Nanobody substitutions against a bacterial nucleotidyltransferase substrate binding protein like protein

The target is a nucleotidyltransferase substrate binding protein like protein from bacteria.

Target sequence: MYDLSLLKEKLQQINDALSRIEKRSSAVKAPADFMKTDANQDKLDAIAMLLIAIGESFKKIDKETEGSFLKKYPEIDWKGVIGVRHVLAHDYFDIDVEEIYKICKQDIPVLRKVISRMLSEMK

Starting nanobody binder, numbered sequentially along the chain: QVQLVETGGGLVQPGGSLRLSCTASGFTISNYVMNWVRQAPGKGLEWLSSIVGSFNIKLYADSVKGRFTISRDNAKNTLYLQMNSLQPDDTAVYFCAKNESGDANDEYLYWGQGTQVTVSS

Co-folded model of the target and the binder:
């Protein structure tokens, strides 16, 4: 048995994090743009931290709901989301800018729509 | 040079199944939003399904949800559409399509030549 009020709170926090990723990536038009200025590198670092936090938050949701909640939304590869840390870097100092760019431009907009649907269905 | 080649179409009875394949060359499919679309005789293009991003987000039109499954094999650079419970109104030429860029909001698509699916008694 899991607390729906706490689940909604966690999902709202995830939604806010997704919005912050979208804002930070909005002016980036190619992977290389992340490396052009110190300000863009700061955005890249912030995006990476937010992605990791999102993955950990879904890991907690999946554990606390004993797998029963995320399986309702099979359009997402939740193992991939939870394990996102493993695709963000090849090692400690080798950040995968191409993968972060792809996640920002392709995954994040759709994931936001799924989260919005989760929240609306929980009334 | 970008090429998309669809295969796996054919004649099938109502209730039957087919698996379509789309082999890509000239680009890596995992870097782009990949789509299945179809065109029935005398009708416009109908979007069916997309596979998106690093999280393999799978999207379906309501008309095929629950019956069709999109997937890809990145090692073979190949996109798939498993079609179950086929009905006569699924008869169409099926195309795989690539968005022009890696951006999910891109309005342009490249198309293959298509593969014919005919569902008939």
């Amino acid at each position: 048995m899991y607390d729906l009020s706490l689940l909604k709170e966690k999902l709202q926090q995830i939604n806010d994090a997704l919005s912050r990723i979208e804002k930070r990536s909005s002016a980036v038009k190619a992977p290389a743009d992340f490396m052009k200025t110190d300000a863009n590198q700061d955005k890249l670092d912030a995006i990476a931290m937010l992605l990791i936090a999102i993955g950990e938050s879904f890991k907690k949701i999946d554990k606390e709901t004993e797998g029963s909640f995320l399986k309702k939304y099979p359009e997402i590869d939740w193992k991939g989301v939870i394990g996102v840390r493993h695709v963000l870097a090849h090692d400690y100092f080798d950040i995968d800018v191409e993968e972060i760019y792809k996640i920002c431009k392709q995954d994040i907009p759709v994931l936001r729509k799924v989260i919005s649907r989760m929240l609306s269905e929980m009334k | 040079q970008v090429q998309l080649v669809e295969t796996g179409g054919g004649l099938v009875q109502p209730g039957g199944s087919l698996r379509l394949s789309c082999t890509a060359s000239g680009f890596t499919i995992s870097n782009y939003v990949m789509n299945w679309v179809r065109q029935a005789p005398g009708k416009g293009l109908e979007w069916l399904s997309s596979i998106v991003g690093s999280f393999n987000i799978k999207l379906y039109a309501d008309s095929v949800k629950g019956r069709f499954t999109i997937s890809r094999d990145n090692a073979k650079n190949t996109l798939y559409l498993q079609m179950n419970s086929l009905q006569p109104d699924d008869t169409a030429v099926y195309f795989c399509a690539k968005n022009e860029s890696g951006d999910a909001n891109d309005e342009y698509l490249y198309w293959g030549q298509g593969t014919q699916v005919t569902v008939s008694s």

All structures and effects on binding described here are computed, and none has been checked by experiment.

Problem. How does G102M, in the binder's CDR3, compare with the starting design?

Solution. The modelled interaction gets stronger, and this candidate becomes the current lead. Glycine offers only a backbone hydrogen bond to target Q106. Methionine keeps that bond and lays its flexible, nonpolar side chain against target Y101 and K102. Nearby, binder A104 gains a backbone-to-backbone hydrogen bond with target K105, so the benefit may come from both added packing and a better seated loop.

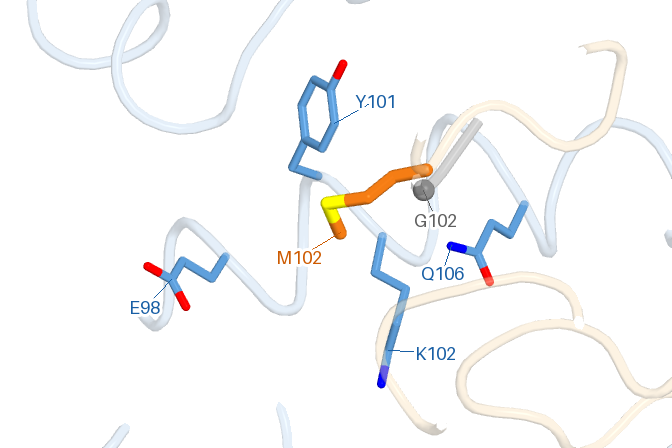
G102M near target E98, Y101, K102 and Q106, with the old residue in gray, the new side chain in orange and target residues in blue. Only one of the repeated predictions is pictured each time, with dashes for its possible hydrogen bonds; the text counts only contacts that most of the models share.

Problem. With M102 in place, what does S54N in CDR2 do?

Solution. Predicted affinity is far lower, so serine stays. Binder S54 hydrogen-bonds to target E99, rests against I103 and bonds through its backbone to D107. The candidate cannot be placed reliably on the target, leaving its contacts unknown. A longer amide may be unable to reproduce the geometry of the small hydroxyl.

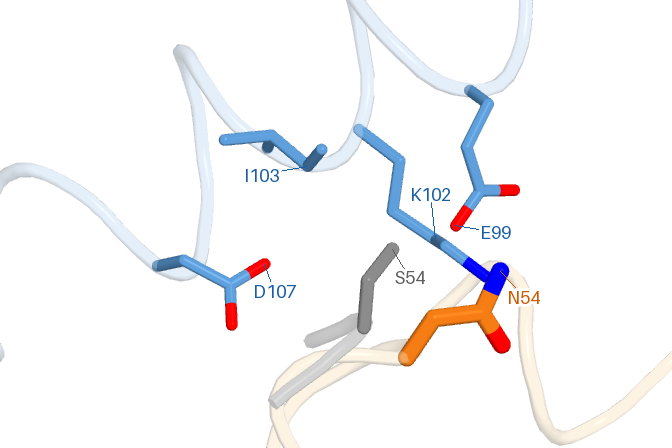
S54N overlaid on the earlier design's pose, beside target E99, K102, I103 and D107.

Problem. Does N31T in CDR1 change the predicted binding?

Solution. The substitution is predicted to be harmless but brings no clear gain, and the current lead keeps N31. Asparagine and threonine both hydrogen-bond to target Q106 through the backbone, which probably explains why one polar side chain can stand in for the other.

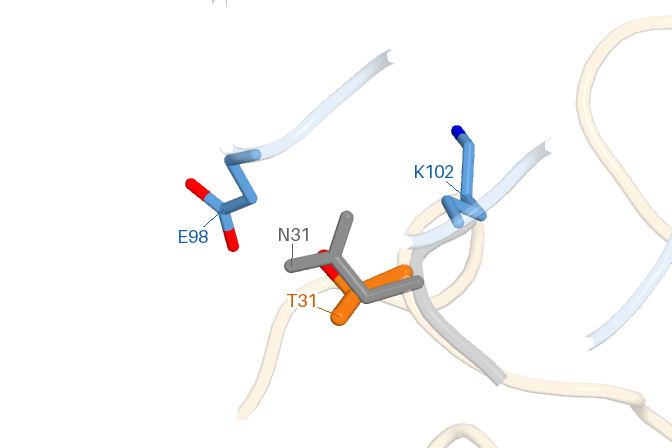
N31T with target E98 and K102.

Problem. What follows from S54G, which removes this CDR2 side chain?

Solution. The candidate is expected to be a much weaker binder and is set aside. No dependable bound arrangement emerges. Glycine has no hydroxyl to offer target E99 and no side chain to rest on I103, and its extra backbone freedom may also loosen the loop.

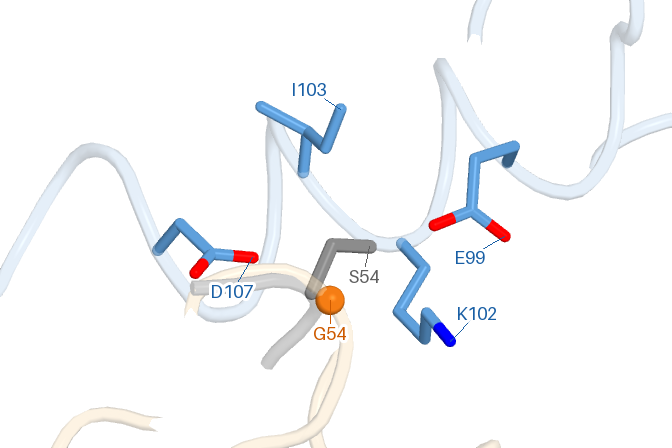
S54G superimposed on the earlier pose, with target E99, K102, I103 and D107.

Problem. V52L lengthens a nonpolar CDR2 side chain by one carbon. How does it fare?

Solution. It is predicted to boost binding, and L52 joins M102 in the current lead. Valine and leucine both lie against target Q106, so no new partner accounts for the gain. Leucine's longer reach may simply give a closer fit to the same surface.

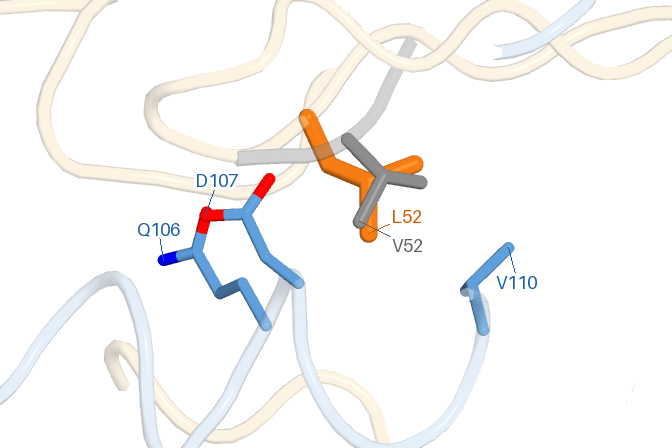
V52L beside target Q106, D107 and V110.

Problem. What is the effect of I57R, which puts a positive charge in CDR2?

Solution. The modelled interaction gets far weaker, and I57 is retained. Isoleucine sits against target I76, D107 and V110, a largely nonpolar patch. Arginine could in principle pair with the aspartate, but the candidate has no trustworthy placement. Its long, charged side chain probably suits the two hydrophobic neighbours poorly.

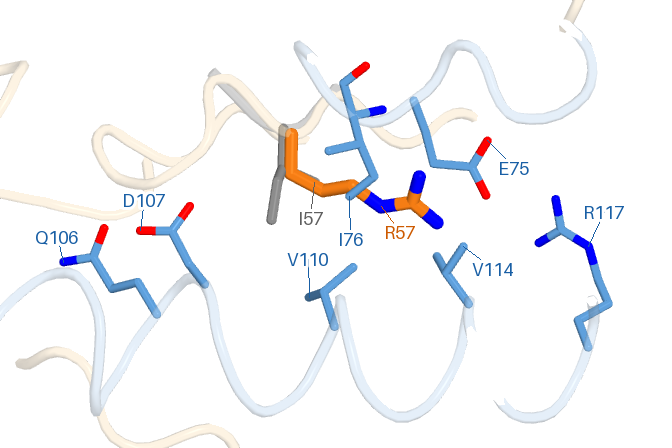
I57R laid onto the earlier pose, among target residues including E75, I76, D107 and V110.

Problem. How does G53D/F55R/A104F, spanning CDR2 and CDR3, compare with the current lead?

Solution. The combination is predicted to be very harmful and is dropped. In the current lead, binder G53 makes a backbone hydrogen bond to target Q106, while binder A104 touches that glutamine and pairs backbones with target K105. Binder F55 covers target G80, V81, V84, I103 and D107, and its backbone bonds to D77 and D107. Putting a charge on this mostly hydrophobic surface is a plausible cost, but the candidate's position is unresolved and no single substitution can be blamed.

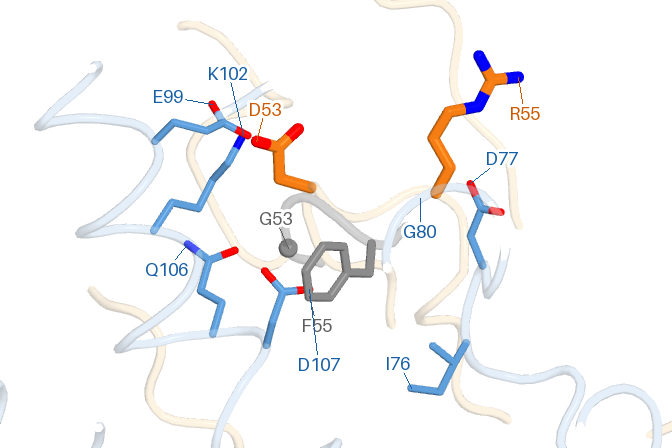
F55R and G53D on the earlier pose, with target I76, D77, G80, E99, K102, Q106 and D107.

Problem. What happens when S54W brings a large aromatic ring into CDR2?

Solution. Predicted affinity falls steeply, and the current lead stands. Tryptophan keeps the backbone bond to target D107 and spreads across G80, V84, V87, E99 and I103, but serine's hydrogen bond to E99 is gone. Wider contact apparently does not repay the loss of a small, well placed donor next to that carboxylate.

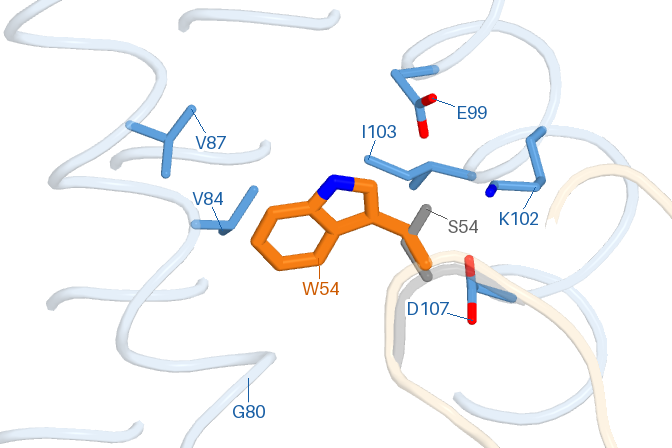
S54W with target G80, V84, V87, E99, K102, I103 and D107.

Problem. F55Y adds a hydroxyl to a CDR2 ring. What is the result?

Solution. It is predicted to diminish binding greatly, so F55 remains. Phenylalanine nestles against nonpolar target residues including V81, V84 and I103, whereas the tyrosine candidate finds no convincing pose. The site may lack either room for the hydroxyl or a partner to compensate for taking it out of water.

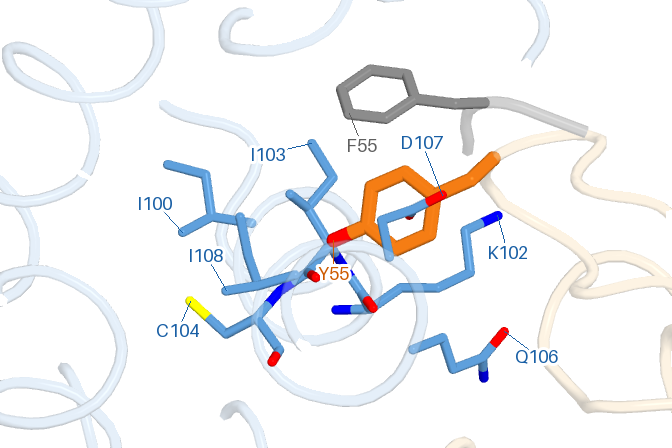
F55Y overlaid on the earlier pose, near target I100, I103, C104, D107 and I108.

Problem. How does the binder respond to D103Y in CDR3?

Solution. The modelled interaction becomes much weaker, and the substitution is not kept. Aspartate only grazes target K105, while tyrosine leans on both K105 and Y101 and hydrogen-bonds to the latter. However, binder M102 loses its contact with target Y101, and binder A104 loses its backbone bond with target K105. The ring seems to make its own contacts at the expense of more valuable ones on either side.

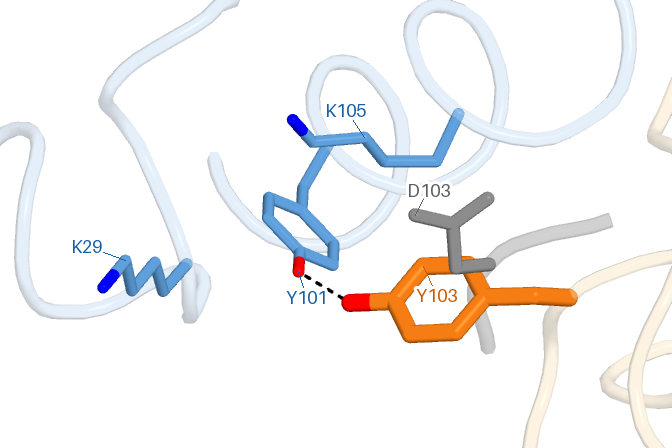
D103Y beside target K29, Y101 and K105.

Problem. I57L exchanges a CDR2 residue for its isomer. Where does this candidate stand?

Solution. It is expected to be a far weaker binder, so isoleucine stays. Both residues meet target I76, D107 and V110, and the contacts do not explain the drop. Taken with I57R, the result suggests that the patch needs isoleucine's particular branching as well as its nonpolar character.

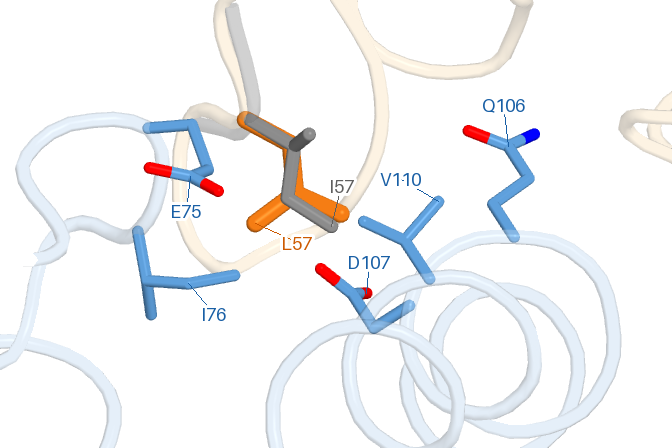
I57L with target E75, I76, Q106, D107 and V110.

Problem. What does G53Q in CDR2 do to the current lead?

Solution. Predicted affinity is much lower, and glycine is kept. Binder G53 bonds through its backbone to target Q106, and with glutamine the complex cannot be modelled with any certainty. The loop may need a backbone shape that favors glycine, or there may be no space for a side chain.

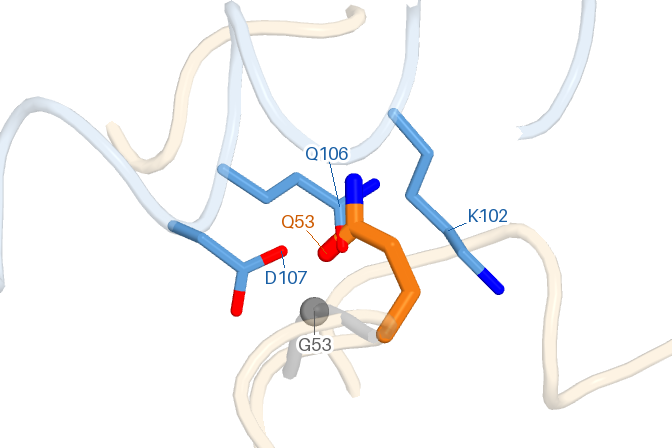
G53Q superimposed on the earlier pose, near target K102, Q106 and D107.

Problem. How does S54N in CDR2 fare now that the binder carries L52?

Solution. It is again predicted to be very harmful and is discarded. No reliable complex is obtained to show what becomes of serine's contacts with target E99, I103 and D107. Asparagine, glycine and tryptophan all fall far short here, suggesting that both serine's size and its hydroxyl matter.

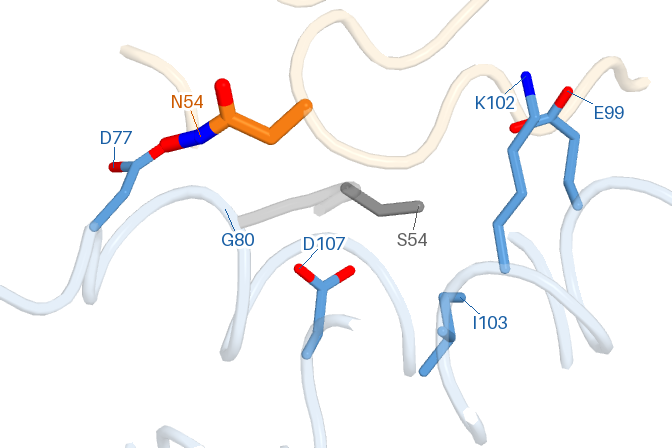
S54N with target D77, G80, E99, K102, I103 and D107.

Problem. What is the outcome of N31R/V33N/F55Y, across CDR1 and CDR2?

Solution. Together they are predicted to diminish binding sharply, and none is carried forward. In the current lead, binder N31 and V33 both engage target Q106, by a backbone bond and by packing respectively, and binder F55 occupies its hydrophobic site. The candidate's binding mode is uncertain. F55Y alone is already very costly and could suffice, so little can be inferred about the CDR1 substitutions.

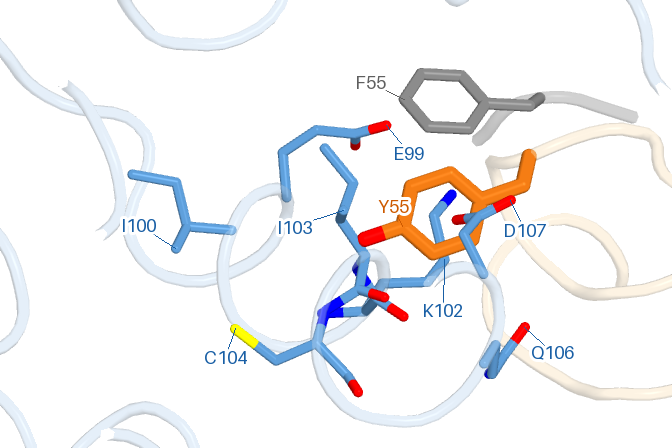
F55Y from this candidate on the earlier pose, near target E99, I100, I103, C104 and D107.

Problem. L52W enlarges a nonpolar CDR2 residue. What does that do?

Solution. The modelled interaction weakens greatly, and L52 stays. Tryptophan retains leucine's contact with target Q106, adds a hydrogen bond to its backbone and reaches V110. Elsewhere, binder V33 parts from target Q106, binder M102 trades packing against target K102 for Q106, and binder A104 loses its backbone bond with target K105. Leucine appears to fill the available space better than valine, while tryptophan overfills it and unsettles the other loops.

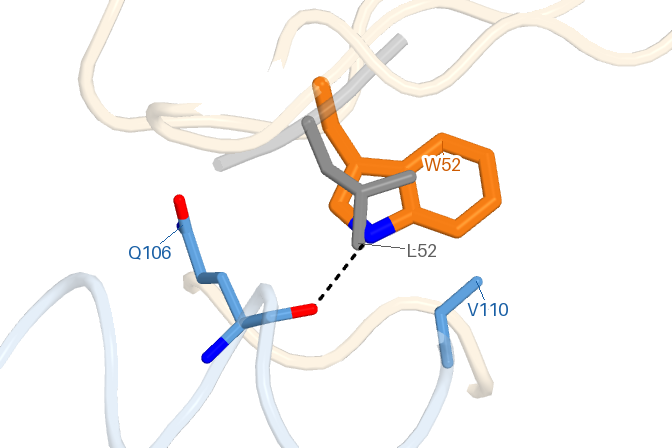
L52W beside target Q106 and V110.

Problem. How does M102H in CDR3 compare with the current lead?

Solution. Predicted affinity is lower, so methionine is retained. Histidine only brushes target K105 and Q106, giving up the packing against Y101 and K102 and the backbone bond to Q106 that even glycine makes. A rigid, polar ring probably cannot follow this surface as a flexible methionine does.

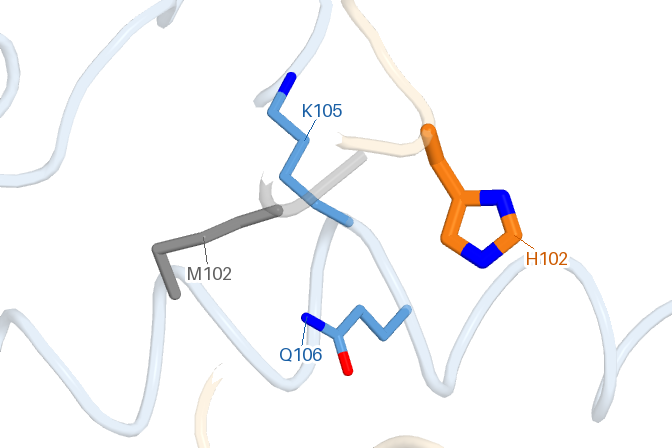
M102H near target K105 and Q106, with the previous binder laid onto the new pose.

Problem. What comes of K58N/A104V/Y108E, in CDR2 and CDR3?

Solution. The set is predicted to be helpful, and all three substitutions enter the current lead. Binder N58 keeps lysine's backbone pairing with target E75. Binder V104 preserves alanine's backbone bond with target K105 and contact with Q106, and its extra methyl groups reach the nonpolar ring of P109. Binder D103 also settles against target K105, while binder position 108 has no lasting target contact as either tyrosine or glutamate. The added packing is a plausible cause, but no candidate separates the three substitutions.

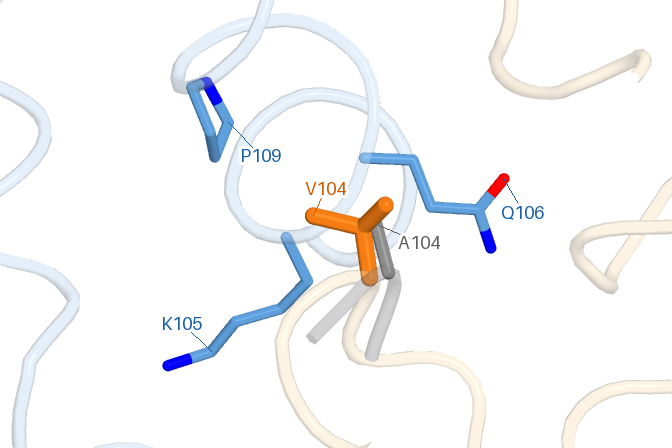
A104V with target K105, Q106 and P109.

Problem. What comes of F55L/I57L/D103G, also in CDR2 and CDR3?

Solution. This candidate is expected to be a much weaker binder, and the current lead is unchanged. It has no well defined position on the target. It replaces the aromatic ring lying against target V81, V84 and I103, alters the branching beside I76 and V110, and removes the side chain next to K105. I57L is very damaging by itself in the earlier prediction, so the share of the other two is unknown.

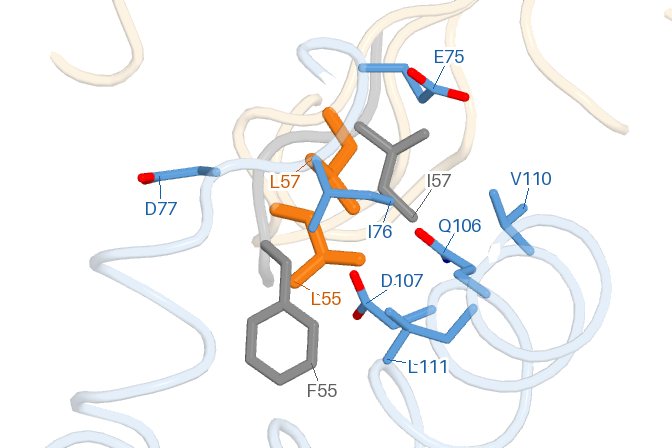
F55L and I57L on the earlier pose, with target E75, I76, D77, Q106, D107, V110 and L111.

The best design overall carries V52L/K58N/G102M/A104V/Y108E. Its interface is modelled with confidence, and its predicted affinity is far higher than that of the starting design.

Final sequence: QVQLVETGGGLVQPGGSLRLSCTASGFTISNYVMNWVRQAPGKGLEWLSSILGSFNINLYADSVKGRFTISRDNAKNTLYLQMNSLQPDDTAVYFCAKNESMDVNDEELYWGQGTQVTVSS

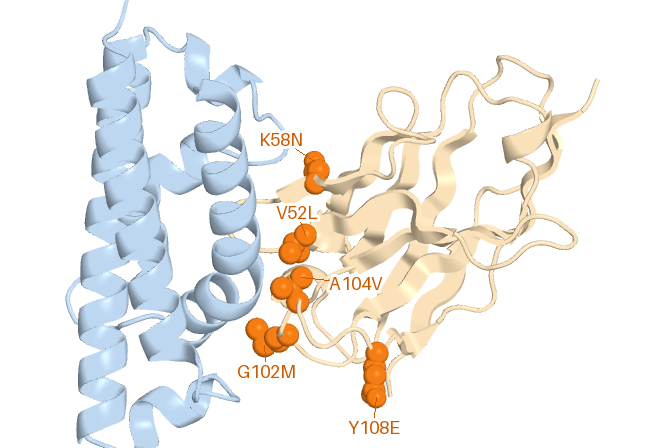
The whole final complex, with the target in pale blue, the binder in pale orange and side chains that differ from the start as orange spheres.

The predictions favor a binder built around a closely fitted CDR2. That means glycine at 53, serine at 54 to hydrogen-bond with target E99, phenylalanine at 55 against target V81, V84 and I103, and isoleucine at 57 against target I76 and V110. Binder position 52 does best with a medium-sized leucine, which joins binder V33 on target Q106. Binder positions 30, 31 and 58 bond through the backbone, and the last two accept another polar side chain.

In CDR3, the predictions favor a flexible methionine at 102 over target Y101 and K102. Valine at 104, reaching target P109, belongs to a favorable combination. They argue against added charge or polarity at binder positions 55 and 57, and against assuming that a conservative exchange is safe there. They also disfavor large aromatic residues at binder positions 52, 54 and 103, where new contacts come with the loss of an existing hydrogen bond to target E99 or K105.